Target, a bacterial putative pterin-4-alpha-carbinolamine dehydratase: MSPLSFQELESELKQLNGWTIENGKLHRAYQFPSFVEAFGFMSSLALVSEALGHHPEWFNVYNRVTIDLTTHDAGGITSKDIEWARKANQLEQFP

Starting antibody Fv, with each chain numbered sequentially: VH: QVQLQQSGTELMRPGASVKISCKAFGYTFTRYDINWMKQRPGQGLDWIGYIAPASGEATNNRKFKGKATLTVDRSSSTAYMELSSLTSEDSAVYYCARPLTPTEPLGYWGQGTLVTVSA VL: DIVLTQSPTYLAVSLGQRATISCRASESFSPQNTQHIHWYQQKPGQPPKLLIYRLSKLASGIPARFSGSGSRTDFTLTINPVETDDVATYYCQQSFVNPLTFGSGTKLEIK

Here is the predicted structure of the unmutated complex.
Amino acid sequence: MSPLSFQELESELKQLNGWTIENGKLHRAYQFPSFVEAFGFMSSLALVSEALGHHPEWFNVYNRVTIDLTTHDAGGITSKDIEWARKANQLEQFP
Amino acid sequence: QVQLQQSGTELMRPGASVKISCKAFGYTFTRYDINWMKQRPGQGLDWIGYIAPASGEATNNRKFKGKATLTVDRSSSTAYMELSSLTSEDSAVYYCARPLTPTEPLGYWGQGTLVTVSA
Amino acid sequence: DIVLTQSPTYLAVSLGQRATISCRASESFSPQNTQHIHWYQQKPGQPPKLLIYRLSKLASGIPARFSGSGSRTDFTLTINPVETDDVATYYCQQSFVNPLTFGSGTKLEIK
């Protein structure tokens, strides 16, 4: 699987509200009203991760979750990272 | 305070392998990727790749795939880069670096390790 | 891969004057993605030092006489006024897409 080209990545980012690039990884920080809501969000995305066969690098402290996505074997961001981010945005809309 | 301390100068022969270390101080080692760069004398910088210390997973520039292998030892807070099948083209200064923050660029750099490959 | 081509390769400037260093990218960055352009200063025998990040933000401890700007393919580091401490090589860098790439470099000298 190949990393997205420059143009593909720019195009995909326009569709991924709230996601940015940080040091070549797809990045987003979330802040929730509570730890329970942050953990619930992560728990839902754990199921998504297993279903997609693709897993984020993420970190949680209390109500904050930071997420980085990359496909290490491909050397960069691939469509799998984009799909994961898209699922995260969809979950945000339908709690 | 945050510091990255690299191993010393390596004088190597063609065909050998060398392993360079980068020991981290002053922060939680597993929170930040360690990046590696190559700089030949009087030339610019090439990004070799980075490694996530928590998982041990590395992302390599395809230009260096098969040449550079990135690893970590979490217990000693040390990242390693091994260069295999050395040639004169591998003679360079090698730097490790980590981001300033998770969302900011490379702000903490090791002092550099000179590798010289003689004929 | 994104190629960053700097000009000039060598720049000689009188003390107190303005130095302008250009960085041209092989791809055109949309306005929201220019925040992935950064600048480093490197003196002989030392590692690179972060100067400017996210296009135009000064790194900690960097004097205000350094500034960054640009859009699309054309990015600029400006040093005004140039001081003797500024003798160094300067690199632009992009962190938008892997592989992360650095500019070809500009060596600043005092006339």

All structures and binding changes here are computed predictions, unconfirmed by measurement.

## Design 1: light F96L

Light Phe96, in CDR-L3, rests against target Phe6, Leu9, Glu10, Leu13 and Ile21. Does F96L strengthen binding?

Prediction: No, binding gets much weaker. No reliable bound arrangement emerges. Leucine may be too small for this largely hydrophobic patch. The starting design remains the current lead.

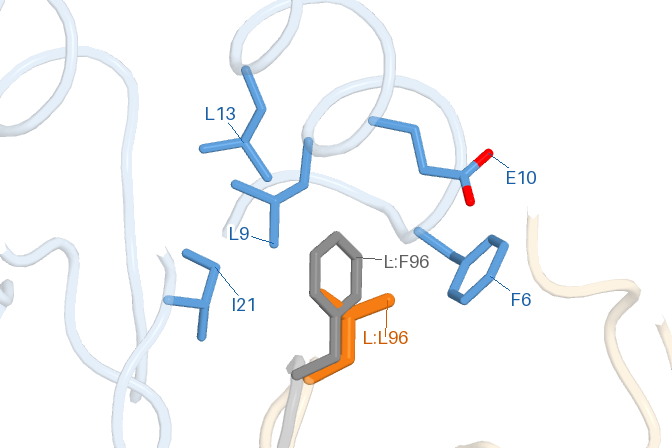
Light F96L, with the old side chain gray, the new one orange, and target Phe6, Leu9, Glu10, Leu13 and Ile21 blue. Each close-up shows one of several predicted models, with close polar atoms joined by dashes; only those that persist from model to model count as bonds in the text.

## Design 2: light N33Y

Light Asn33, in CDR-L1, hydrogen-bonds to target Glu10. Should N33Y go into the affinity-maturation round?

Prediction: No; it seems to undermine binding. Tyrosine lies against target Glu10 and Leu13, but this packing apparently does not repay the lost bond and added bulk.

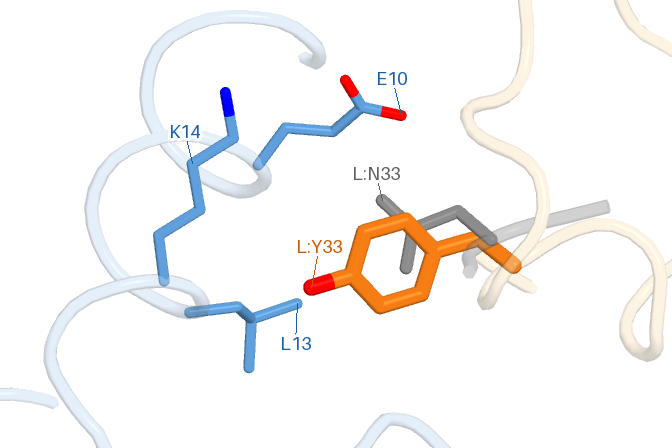
Light N33Y beside target Glu10, Leu13 and Lys14.

## Design 3: light N98G

Light Asn98, in CDR-L3, hydrogen-bonds to the backbone of target Gly75 and touches Gly76. Say we engineer in N98G: gain, loss, or no real change in binding?

Prediction: A large loss, with no dependable placement on the target. Glycine removes the bonding side chain and may also loosen the loop.

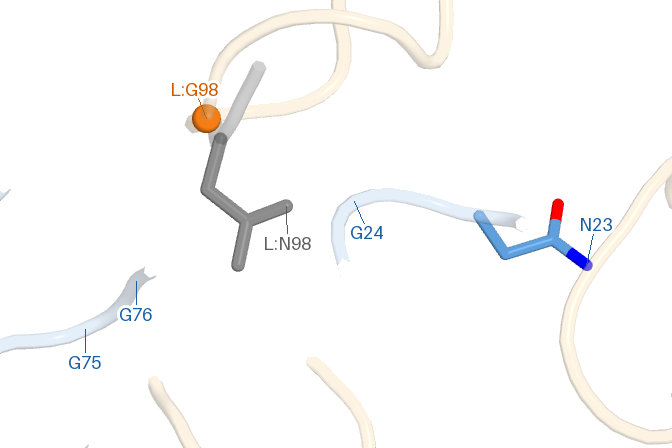
Light N98G overlaid on the earlier design's pose, with target Asn23, Gly24, Gly75 and Gly76.

## Design 4: light F96I

Light Phe96 spans the target patch between Phe6 and Ile21. Does the branched side chain of F96I strengthen binding?

Prediction: No, binding gets weaker. Isoleucine reaches only target Phe6 and Ile21, and light Phe29 loses touch with Phe6. Hydrophobicity alone seems insufficient without the ring's breadth.

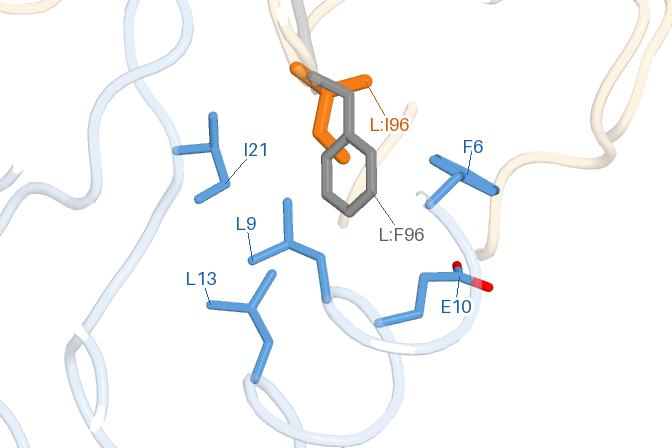
Light F96I among target Phe6, Leu9, Glu10, Leu13 and Ile21.

## Design 5: heavy P99G

Heavy Pro99, in CDR-H3, just grazes target Asn23. Should P99G go into affinity maturation?

Prediction: No; it seems to weaken binding. Glycine makes no lasting contact with the target. So little contact is lost that the cause may lie elsewhere, perhaps in proline's stiffening of the loop.

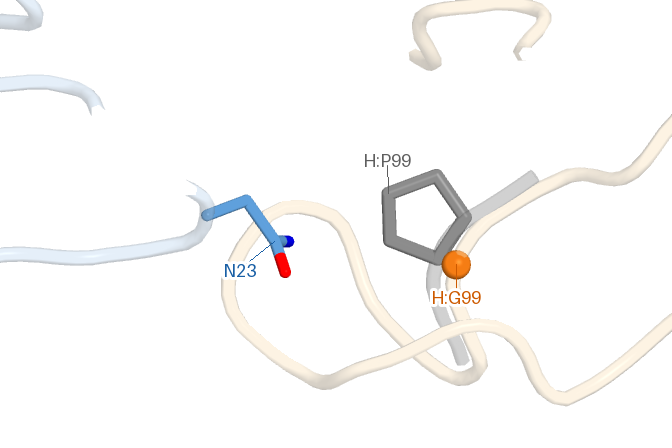
Heavy P99G near target Asn23.

## Design 6: heavy D33Y

Heavy Asp33, in CDR-H1, forms a salt bridge with target Lys25 but also sits near the negatively charged target Glu57. Say we introduce D33Y: gain, loss, or no real change?

Prediction: A large loss, and the bound arrangement becomes uncertain. Losing the salt bridge and adding a bulky ring probably outweigh any relief from repulsion.

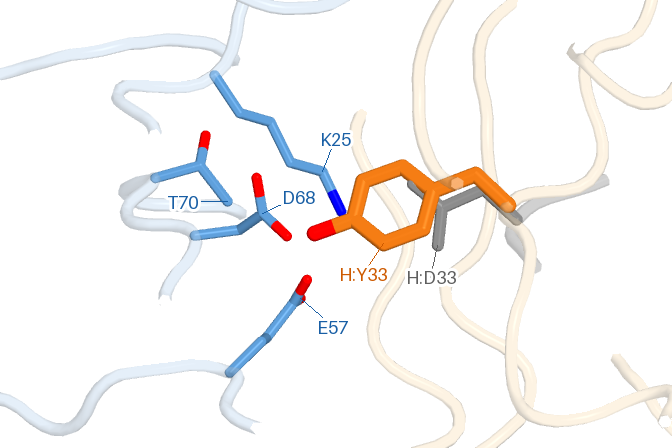
Heavy D33Y overlaid on the earlier design's pose, with target Lys25, Glu57, Asp68 and Thr70.

## Design 7: light L100K

Light Leu100, in CDR-L3, lightly brushes target Asn23 and Gly24. Does L100K strengthen binding?

Prediction: No, binding gets weaker. Lysine and heavy Asp33 now hydrogen-bond to target Asn23, and heavy Tyr50 touches it. However, hydrogen bonds involving backbone atoms disappear between heavy Glu104 and target Asn23, light His36 and target Ile21, and light Ser95 and target Gly24. The new contacts seem to displace a more valuable network.

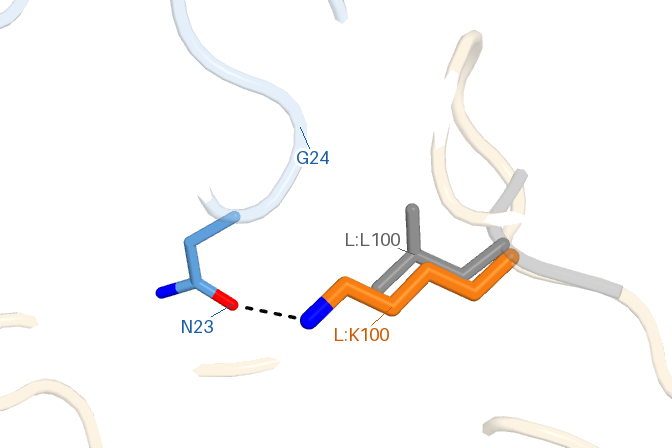
Light L100K beside target Asn23 and Gly24.

## Design 8: light N33L

Light Asn33 offers target Glu10 a hydrogen bond that a leucine side chain cannot make. Should N33L go into affinity maturation?

Prediction: Yes; it seems to boost binding. Leucine settles against target Phe6 and Glu10, although light Ser30 loses its backbone bond to Glu10. Nonpolar contact with Phe6, which tyrosine does not make, may explain the gain. This design becomes the current lead.

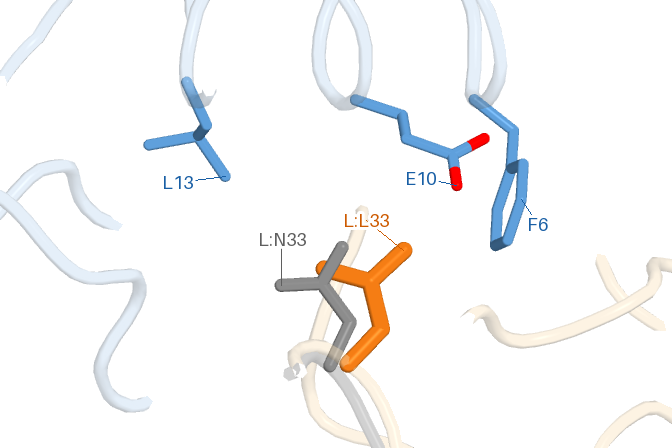
Light N33L with target Phe6, Glu10 and Leu13.

## Design 9: light F96L

With light Leu33 in place, light Phe96 touches target Phe6, Leu9, Leu13 and Ile21. Say we make F96L in this setting: gain, loss, or no real change?

Prediction: A large loss, again without a trustworthy bound structure. The nearby leucine apparently cannot compensate for the missing ring.

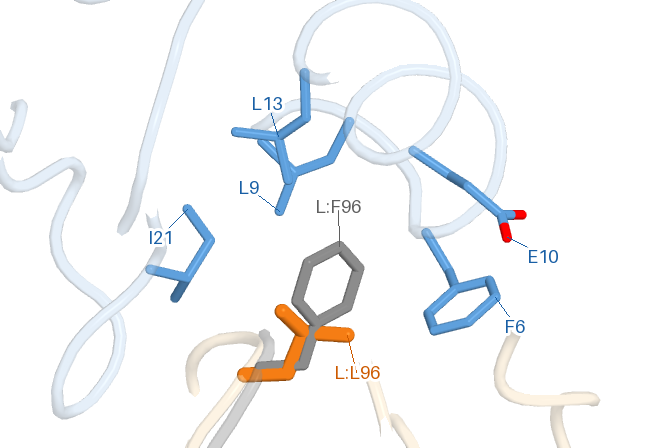
Light F96L among target Phe6, Leu9, Glu10, Leu13 and Ile21.

## Design 10: light F96T

Light Phe96 covers the same nonpolar target residues. Does F96T, with its small polar side chain, strengthen binding?

Prediction: No, binding gets much weaker. Threonine touches only target Phe6, probably leaving most of the patch uncovered.

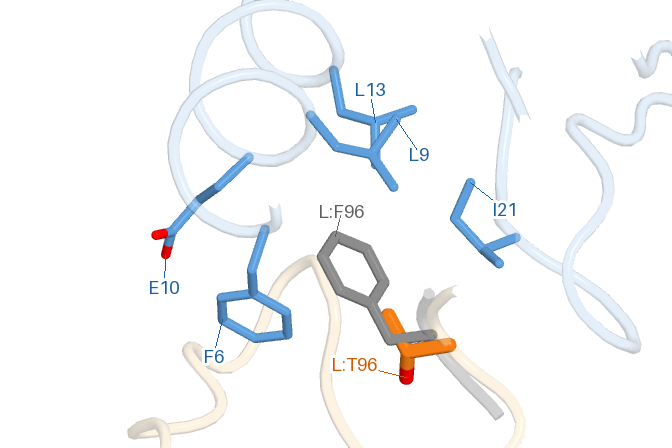
Light F96T facing target Phe6, Leu9, Glu10, Leu13 and Ile21.

## Design 11: heavy Y50F

Heavy Tyr50, in CDR-H2, leans on target Lys25. Should Y50F, which removes only the hydroxyl, go into affinity maturation?

Prediction: Yes; it seems to improve binding. Phenylalanine still meets target Lys25, so the contacts do not explain the gain. It may avoid the cost of burying a poorly paired hydroxyl. The current lead now carries light N33L and heavy Y50F.

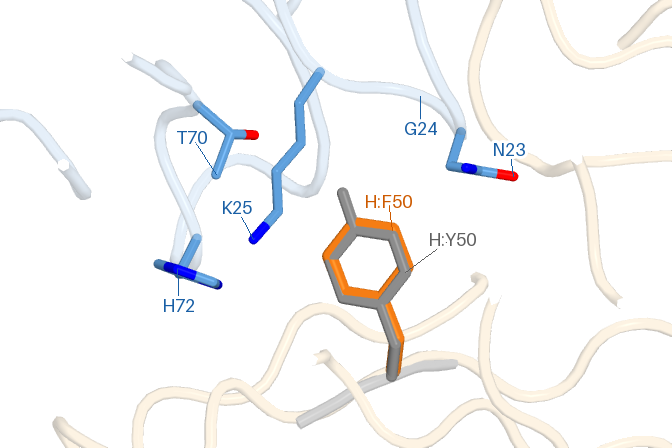
Heavy Y50F with target Asn23, Gly24, Lys25, Thr70 and His72.

## Design 12: light L33N

Light Leu33 sits against target Phe6 and Glu10. Say we restore asparagine with L33N: gain, loss, or no real change?

Prediction: Loss. Asparagine and the backbone of light Ser30 regain their hydrogen bonds to target Glu10. These seem worth less than leucine's packing, perhaps because water competes for them.

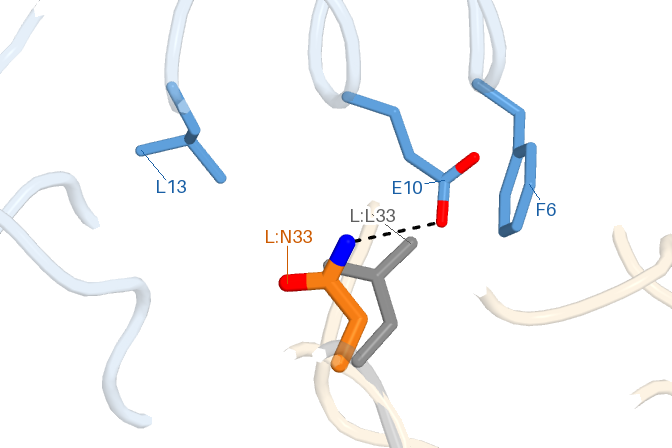
Light L33N beside target Phe6, Glu10 and Leu13.

## Design 13: light H36N

Light His36, in CDR-L1, presses against target Ile21 and hydrogen-bonds to its backbone. Does H36N strengthen binding?

Prediction: Yes, it strengthens binding. Asparagine keeps the bond without the packing. Heavy Phe50 gains contact with target His72 and light Leu100 with target Asn23, while light Phe96 leaves target Leu13. The smaller side chain may let the surfaces settle together better. The change joins the current lead.

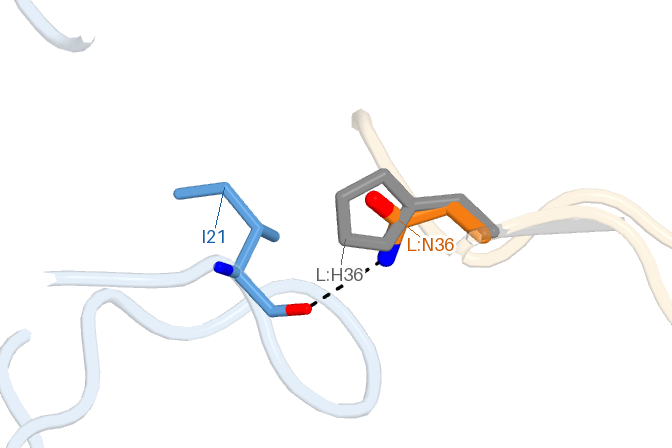
Light H36N next to target Ile21.

## Design 14: light E27D

Light Glu27, in CDR-L1, lies along target Phe6 and hydrogen-bonds to target Gln7. Should E27D go into affinity maturation?

Prediction: No; it seems to undermine binding severely. Aspartate still touches target Phe6 but loses the Gln7 bond, and light Leu33 loses contact with Phe6. With charge unchanged, shorter reach is the likely cause.

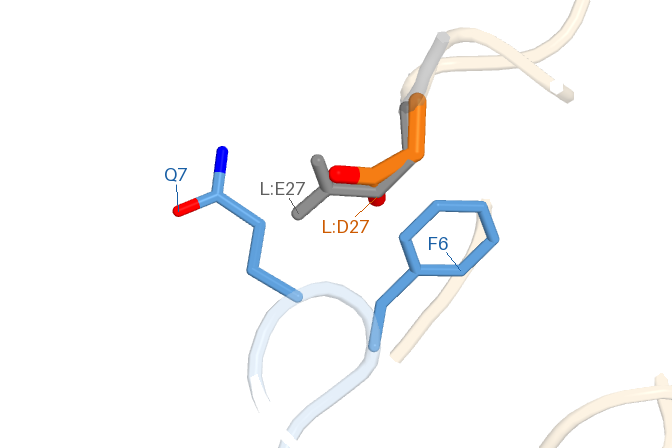
Light E27D with target Phe6 and Gln7.

## Design 15: light F96R

In the current lead, light Phe96 contacts target Phe6, Leu9, Glu10 and Ile21. Say we engineer in F96R: gain, loss, or no real change?

Prediction: A large loss. Arginine touches target Phe6 and Ile21 and forms a salt bridge with Glu10, but misses Leu9. Light Leu33 shifts from target Phe6 to Leu13, and light Ser30 bonds to target Glu10 through its backbone instead of its side chain. The salt bridge probably cannot offset placing a charge in a mostly nonpolar patch.

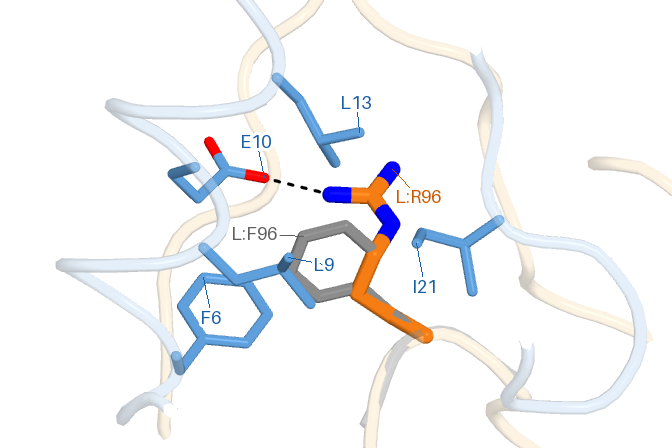
Light F96R among target Phe6, Leu9, Glu10, Leu13 and Ile21.

## What the predictions favor

Design 13 is the best overall, combining heavy Y50F with light N33L/H36N, and is predicted to bind far better than the start.

Its sequence: VH: QVQLQQSGTELMRPGASVKISCKAFGYTFTRYDINWMKQRPGQGLDWIGFIAPASGEATNNRKFKGKATLTVDRSSSTAYMELSSLTSEDSAVYYCARPLTPTEPLGYWGQGTLVTVSA VL: DIVLTQSPTYLAVSLGQRATISCRASESFSPQLTQNIHWYQQKPGQPPKLLIYRLSKLASGIPARFSGSGSRTDFTLTINPVETDDVATYYCQQSFVNPLTFGSGTKLEIK

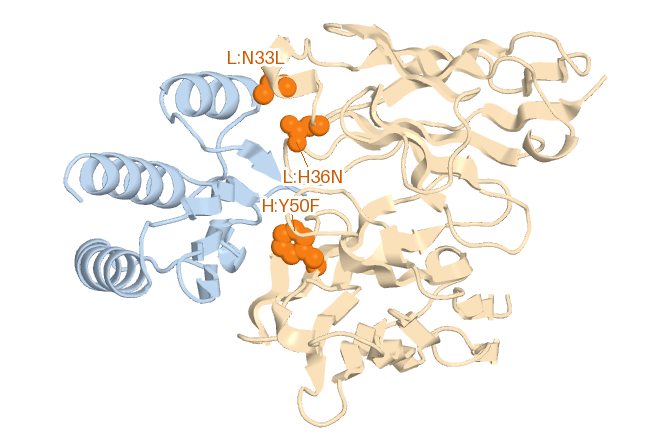
The final complex, with the target pale blue, the binder pale orange, and heavy Y50F and light N33L/H36N as orange spheres.

The predictions favor nonpolar cover around target Phe6. Phenylalanine at light 96 outperforms leucine, isoleucine, threonine and arginine, while leucine at light 33 outperforms asparagine and tyrosine. Light 27 appears to need glutamate's reach to target Gln7.

At target Lys25, they favor aspartate at heavy 33 and a ring without a hydroxyl at heavy 50. Asparagines at light 36 and 98 suit the target backbone at Ile21 and Gly75, and proline is preferred to glycine at heavy 99.

They argue against glycine at light 98, tyrosine at heavy 33, and positive charge at light 96 or 100, where new polar contacts come at the expense of existing packing or backbone bonds.